# Mutations in a nanobody designed against 50S ribosomal protein L14e

Target, 50S ribosomal protein L14e: MMDVGRVCTKIAGRDAGKKCVITEIIDDKYVMVDGECRARRVNINHLEPLDLVLKVNKSMSKEDIISAMKEAGLKLKERKRNQKELKQNKK

Starting nanobody, numbered sequentially: QVQLVESGGGLVQAGGSLRLSCAASGITFSRKVMAWYRQDPGKQRALVARIFLAGSTDYDDSVKGRFTISRDNAKNTVHLQMNSLKPEDTAVYYCNAESLFSSDNYWGQGTQVTVSS

Computed backbone of the complex, before any changes:
């Protein structure tokens, strides 16, 4: 379910828990993302897809993407502490 | 009930200006991508200008530098400032509201713009 416009949660690194959108499919391993995270190439294994698809347009800014995610009702990740607590509880 | 009501169209001499307005009701305006489309007789509607939720814009090449789209989320309005009008700008102009996450897509009834030479 890794398609252009897919809303995802990053699952690793200091951006873990942040929401982003796939803006481009590079190949079967890598995609471009933007959103709460820096616009960058990311391995699909570092993304958890959500059941939401944004109609992405190349004229959209990062702020447009973030606003769209907020207006869709997503709770954007605020701080790292909450993510660590969730990971600990899953163990 | 969703309504998009356009105003500001009319007859104007080439080189003149018009300001189109669209008042929206019955939608969550801040959640919509707002746009102006035009329709020529016998043709499909074509994008003129689009404004996204945080204010980024997208323009057809033929109107860049002449037209400016803007939105006022407090008043639920979108505007198209049309400067340096040409006879080729003559068309019916439609206000459009579109969701980024669904097939929801709403249209006004259109306003005629006529530019005489």
């Amino acid at each position: 379910m890794m398609d252009v416009g897919r809303v995802c949660t990053k699952i690793a690194g200091r951006d873990a828990g942040k929401k982003c959108v796939i803006t481009e499919i590079i190949d079967d391993k890598y995609v471009m993302v933007d959103g709460e995270c820096r616009a960058r190439r990311v391995n699909i294994n570092h993304l958890e897809p959500l059941d939401l698809v944004l109609k992405v347009n190349k004229s959209m800014s990062k702020e447009d993407i973030i606003s769209a995610m907020k207006e869709a009702g997503l709770k954007l990740k605020e701080r790292k502490r909450n993510q660590k607590e969730l990971k600990q509880n899953k163990k | 009930q969703v309504q998009l009501v356009e105003s500001g169209g009319g007859l104007v001499q080439a080189g003149g200006s018009l300001r189109l307005s669209c008042a929206a009701s019955g939608i969550t305006f801040s959640r919509k991508v707002m746009a102006w489309y035009r329709q020529d007789p016998g043709k499909q509607r074509a994008l003129v200008a689009r404004i996204f939720l945080a204010g980024s814009t997208d323009y057809d090449d033929s109107v860049k530098g002449r037209f400016t789209i803007s939105r006022d989320n407090a008043k639920n309005t979108v505007h198209l400032q049309m400067n340096s009008l040409k006879p080729e700008d003559t068309a019916v102009y439609y206000c459009n509201a579109e969701s980024l996450f669904s097939s929801d897509n709403y249209w006004g009834q259109g306003t005629q713009v006529t530019v005489s030479s």

All structures and binding effects here are model predictions and may differ from what experiments would show.

## 1. F101V

Binder Phe101, in CDR3, packs against Val53 and Leu54 on a target strand and Ala68 and Ala72 on a target helix. Relative to the starting design, F101V makes the predicted interaction weaker and is dropped. Val101 touches only the target's Glu71 and Ala72, so it seems too short to span helix and strand.

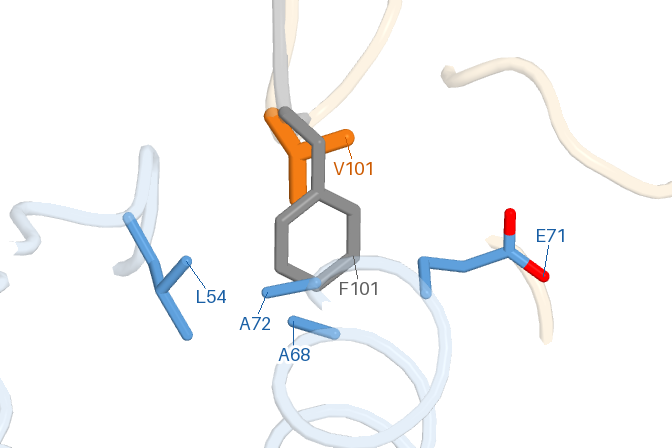
F101V near target Leu54, Ala68, Glu71 and Ala72, with the old side chain gray, the new one orange and target residues blue. Only one of the repeated predictions is pictured each time, with dashes for its possible hydrogen bonds; a bond that most other predictions lack is treated as absent in the text.

## 2. L100W and S103N

In CDR3, Leu100 packs against target Leu54 and Met60 and forms a backbone hydrogen bond with Lys55, which binder Ser103 only grazes. The mutations are predicted to render the binder far less potent than the starting design. No reliable binding arrangement emerges. Tryptophan may crowd the site, but the two effects cannot be separated.

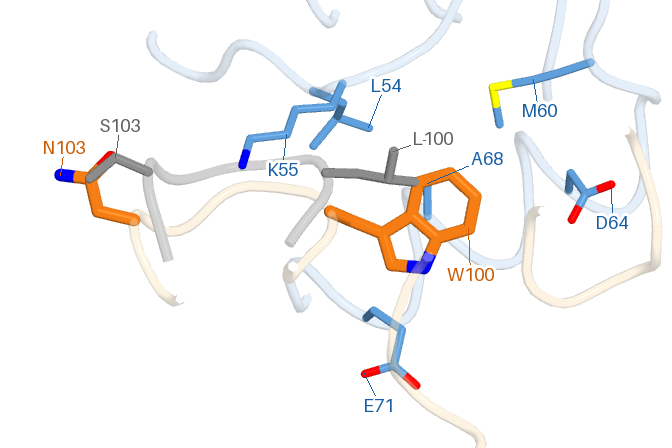
L100W and S103N with target Leu54, Lys55, Met60 and Ala68.

## 3. F52K

Phe52, in CDR2, rests against the target's Asn57, Met60 and Asp64. The expected effect of F52K on affinity is strongly detrimental, and the complex becomes uncertain. Although lysine could in principle pair with Asp64, it probably cannot replace the flat, nonpolar ring over Met60.

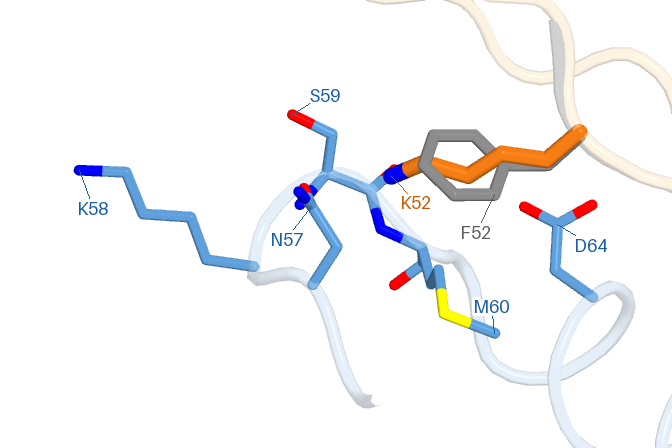
F52K, overlaid on the earlier pose, with target Asn57, Met60 and Asp64.

## 4. S56D

Ser56, in CDR2, hydrogen-bonds to target Ser61 and Asp64. With S56D, predicted affinity falls far below that of the starting design, and the binder cannot be placed with confidence. A likely cause is that a hydrogen-bond donor gives way to a negative charge beside Asp64.

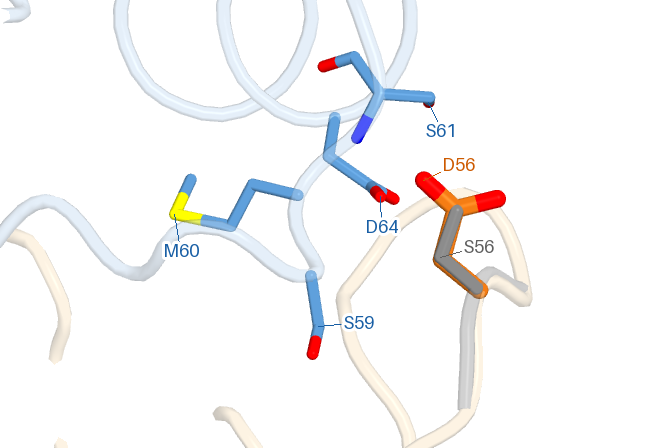
S56D, overlaid on the earlier pose, with target Ser61 and Asp64.

## 5. F52R and D58L

This candidate replaces Phe52, which covers target Met60, and CDR2's Asp58, which lies against Ser59 in a target loop. Modelled binding deteriorates sharply, leaving no dependable structure of the complex. Arginine may share lysine's drawback at position 52, although D58L could also contribute.

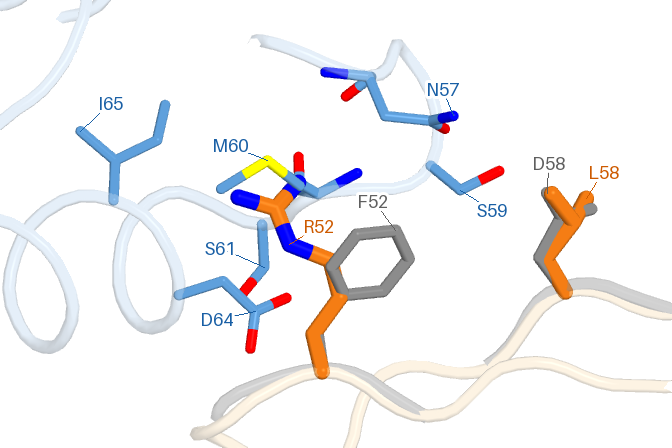
F52R and D58L, overlaid on the earlier pose, with target Asn57, Ser59, Met60 and Asp64.

## 6. D58T

Here binder Asp58, the neighbor of target Ser59, changes alone. D58T makes the predicted interaction much weaker than that of the starting design, which remains the best design so far. The binder's placement is uncertain, and the modest contact with Ser59 does not explain so large a loss.

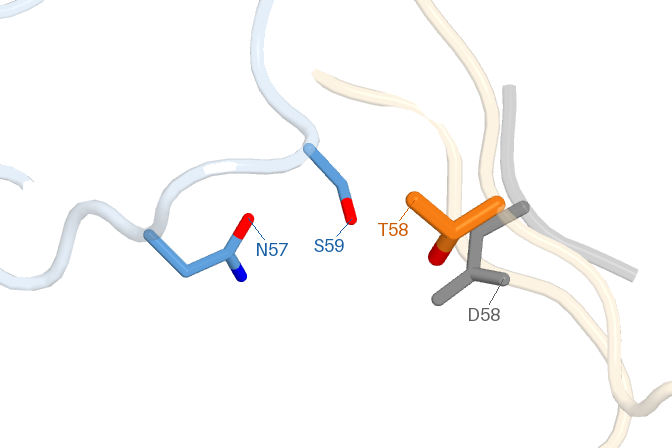
D58T with target Asn57 and Ser59.

## 7. T28I and F101W

Thr28, in CDR1, has no stable contact with the target, while Phe101 bridges the target's strand and helix. Together, the mutations are predicted to make the binder far more potent, and this candidate becomes the best design so far.

Trp101 keeps target Leu54, Ala68 and Ala72, gives up Val53, and reaches Leu52 and Glu71. Binder Leu100 loses its contact with Leu54, and Ile28 stays off the interface. Broader coverage of this largely nonpolar patch by the larger ring is a plausible explanation, but neither mutation is tested alone.

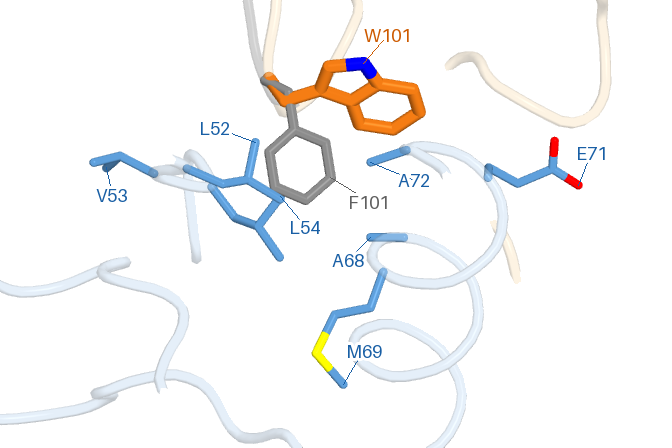
F101W with target Leu52, Leu54, Ala68, Glu71 and Ala72.

## 8. K32Y and W101Y

Lys32, in CDR1, makes no lasting target contact, whereas Trp101 stretches from target Leu52 to Ala72. No clear effect on affinity is expected relative to the best design so far, and the pair is not retained.

Tyr101 packs against target Leu54, Ala68 and Ala72 and hydrogen-bonds to the Ala68 backbone, but misses Leu52 and Glu71. Tyr32 stays clear of the target. The mutations may each be neutral or may offset one another.

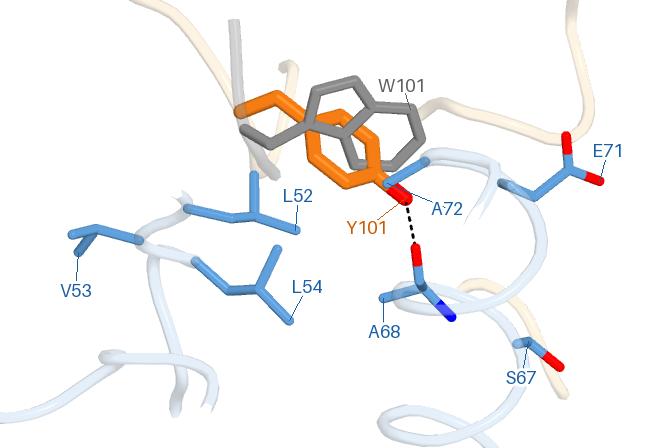
W101Y with target Leu52, Leu54, Ala68, Glu71 and Ala72.

## 9. S30N and F52L

Ser30, in CDR1, brushes target Glu71, and Phe52 now contacts Ser59 as well as Asn57, Met60 and Asp64. With both mutations, predicted affinity decreases greatly from the best design so far, and no trustworthy pose is found. Nonpolar character alone may not suffice at position 52, though S30N could share responsibility.

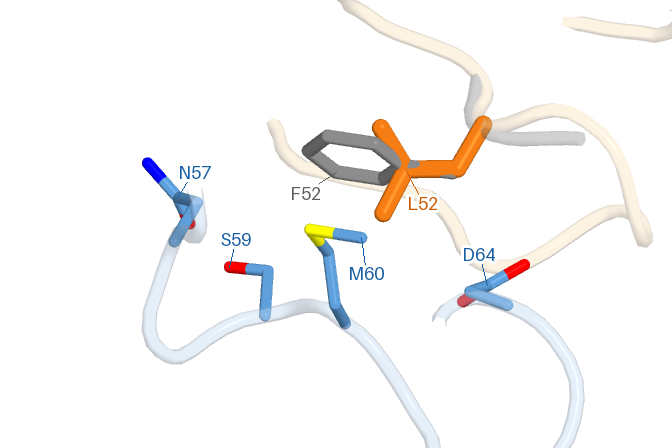
F52L, overlaid on the earlier pose, with target Asn57, Ser59, Met60 and Asp64.

## 10. L53Y

Leu53, in CDR2, lies along the target helix at Ser67, Ala68 and Glu71. Computed binding deteriorates markedly after L53Y, so leucine stays.

Tyr53 keeps those partners and adds hydrogen bonds to target Asp64 and Glu71. Binder Lys32 gains a salt bridge with Glu71 as Arg31 loses its own, and binder Phe52 and Ala54 lose some packing. The contacts alone do not explain the size of the loss, but the bulkier ring may disturb the surrounding fit.

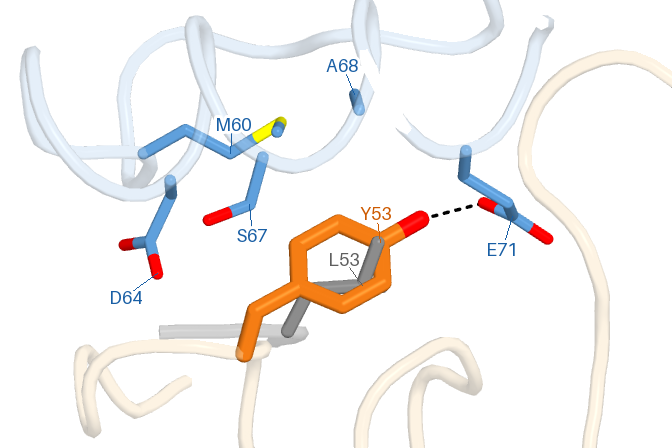
L53Y with target Asp64, Ser67, Ala68 and Glu71.

## 11. L100D and W101M

Binder Leu100 now packs against target Lys55 and Met60, and Trp101 covers the adjacent strand and helix. These mutations make the predicted interaction far weaker than in the best design so far, with no credible model of the complex. Placing a charge near Met60 and removing the broad ring could both be costly.

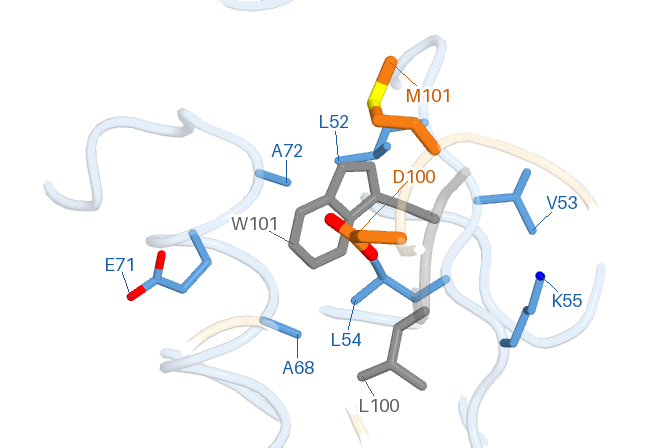
L100D and W101M, overlaid on the earlier pose, with target Leu52, Leu54, Lys55 and Ala68.

## 12. F52Y and A54I

Phe52 sits on target Met60 and its neighbors. Ala54, also in CDR2, packs against target Glu63 and Asp64 and hydrogen-bonds to Asp64 through its backbone. The pair is predicted to leave the binder much less potent than the best design so far, and its position is unresolved. Both mutations add bulk where CDR2 meets the target closely, so either might obstruct the fit.

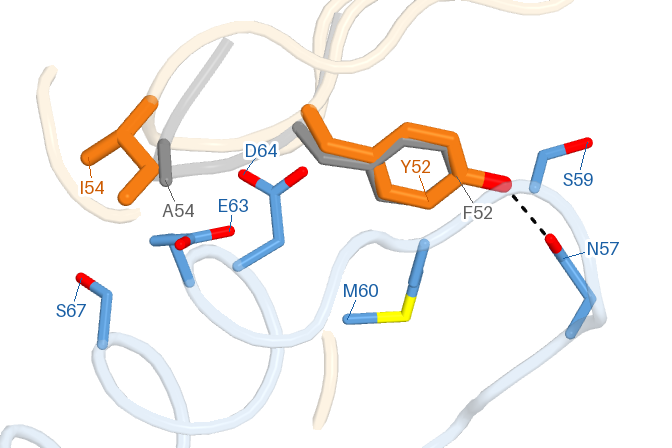
F52Y and A54I with target Asn57, Met60, Glu63 and Asp64.

## 13. R31K and L100H

Arg31, in CDR1, forms a salt bridge with target Glu71, while Leu100 contacts Lys55 and Met60. The predicted effect on affinity is highly detrimental relative to the best design so far.

Lys31 touches Glu71 without the salt bridge. His100 keeps the backbone bond to Lys55, and CDR3 gains hydrogen bonds to Glu71, but binder Trp101 loses target Leu54 and Leu53 loses Ala68. The new polar contacts apparently fail to compensate, and neither mutation can be singled out.

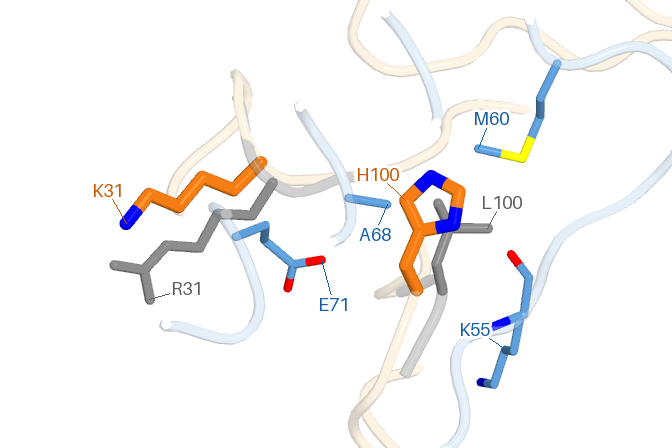
R31K and L100H with target Lys55, Met60, Ala68 and Glu71.

## 14. L100A

This mutation shortens binder Leu100, whose side chain lies against target Lys55 and Met60. Predicted affinity drops far below that of the best design so far.

Ala100 retains the backbone bond to Lys55 but packs only against target Ala68. Binder Arg31 loses its salt bridge, and Leu53 loses target Ala68 and Glu71. Leucine therefore appears both to fill space and to steady the other loops.

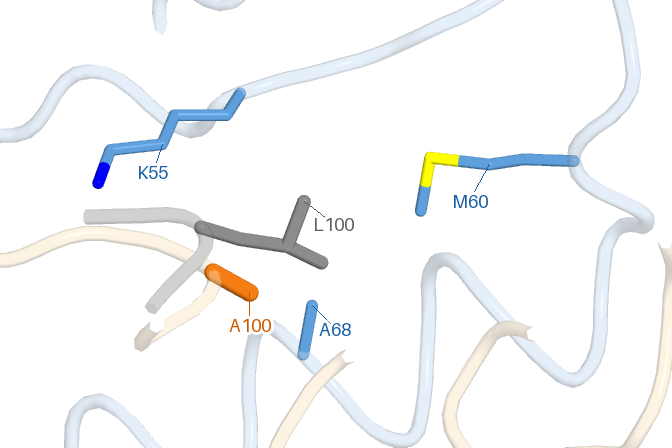
L100A with target Lys55, Met60 and Ala68.

## 15. A54H and L100W

Binder Ala54 lies against target Glu63 and Asp64, and Leu100 against Lys55 and Met60. Modelled binding deteriorates severely compared with the best design so far, and the pose is unreliable. Crowding at either site would fit the earlier candidates with larger residues there, but neither mutation is isolated.

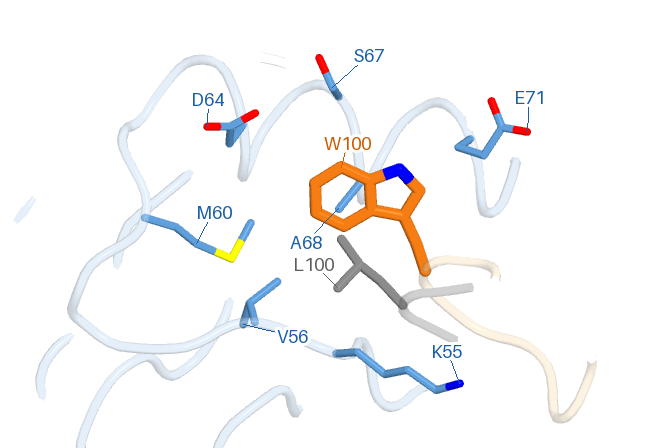
L100W with target Lys55, Met60, Asp64 and Ala68.

## 16. K32Y

Binder Lys32, which has no persistent target contact, now changes alone. K32Y makes the predicted interaction stronger than in the best design so far and is retained.

Tyr32 also lacks a stable target contact, so contacts do not explain the gain. It may support the shape of the binding loops. Because candidate 8 differs from this one only by W101Y, tryptophan appears preferable to tyrosine at position 101.

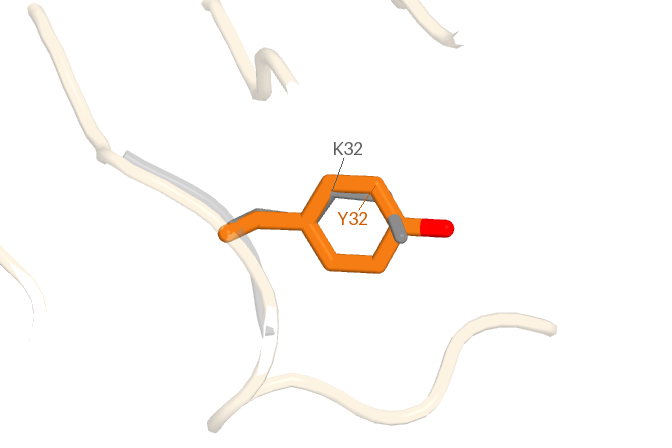
K32Y, with no target residue close enough to be drawn.

## Final design and target preferences

Candidate 16 is the best overall. It carries T28I, K32Y and F101W, has a confidently modelled interface, and is predicted to bind far better than the starting design.

Final sequence: QVQLVESGGGLVQAGGSLRLSCAASGIIFSRYVMAWYRQDPGKQRALVARIFLAGSTDYDDSVKGRFTISRDNAKNTVHLQMNSLKPEDTAVYYCNAESLWSSDNYWGQGTQVTVSS

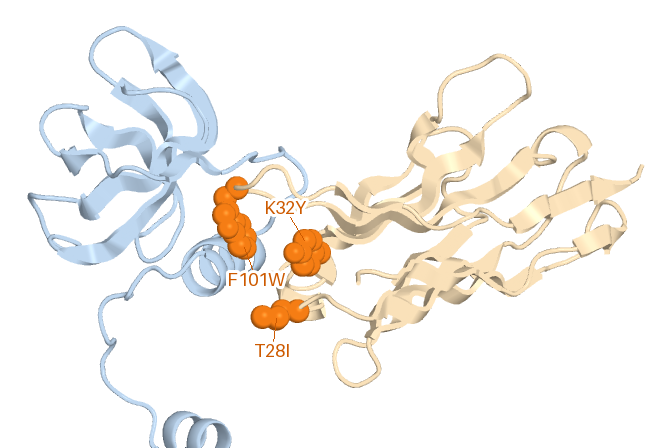
The final complex, with the target pale blue, the binder pale orange and the mutated side chains as orange spheres.

The predictions favor a large aromatic residue at binder position 101, preferably tryptophan, spanning target Leu52, Leu54, Ala68 and Ala72. They favor Phe52 and a medium-sized, nonpolar Leu100 against target Met60, with Leu53 along the helix. Small residues at binder positions 54 to 56 hydrogen-bond to target Asp64. Salt bridges join binder Arg31 to target Glu71 and binder Glu98 to target Lys55, which also anchors the CDR3 backbone. Asp58 and Tyr32 are favored for reasons the contacts leave unclear.

The predictions disfavor lysine at binder position 52, a negative charge at 56, tyrosine at 53 and small side chains at 100 or 101. Extra bulk at 54 or 100 also looks unfavorable, though it is tested only in paired mutations. Against this target, preserving close packing appears to matter more than adding hydrogen bonds.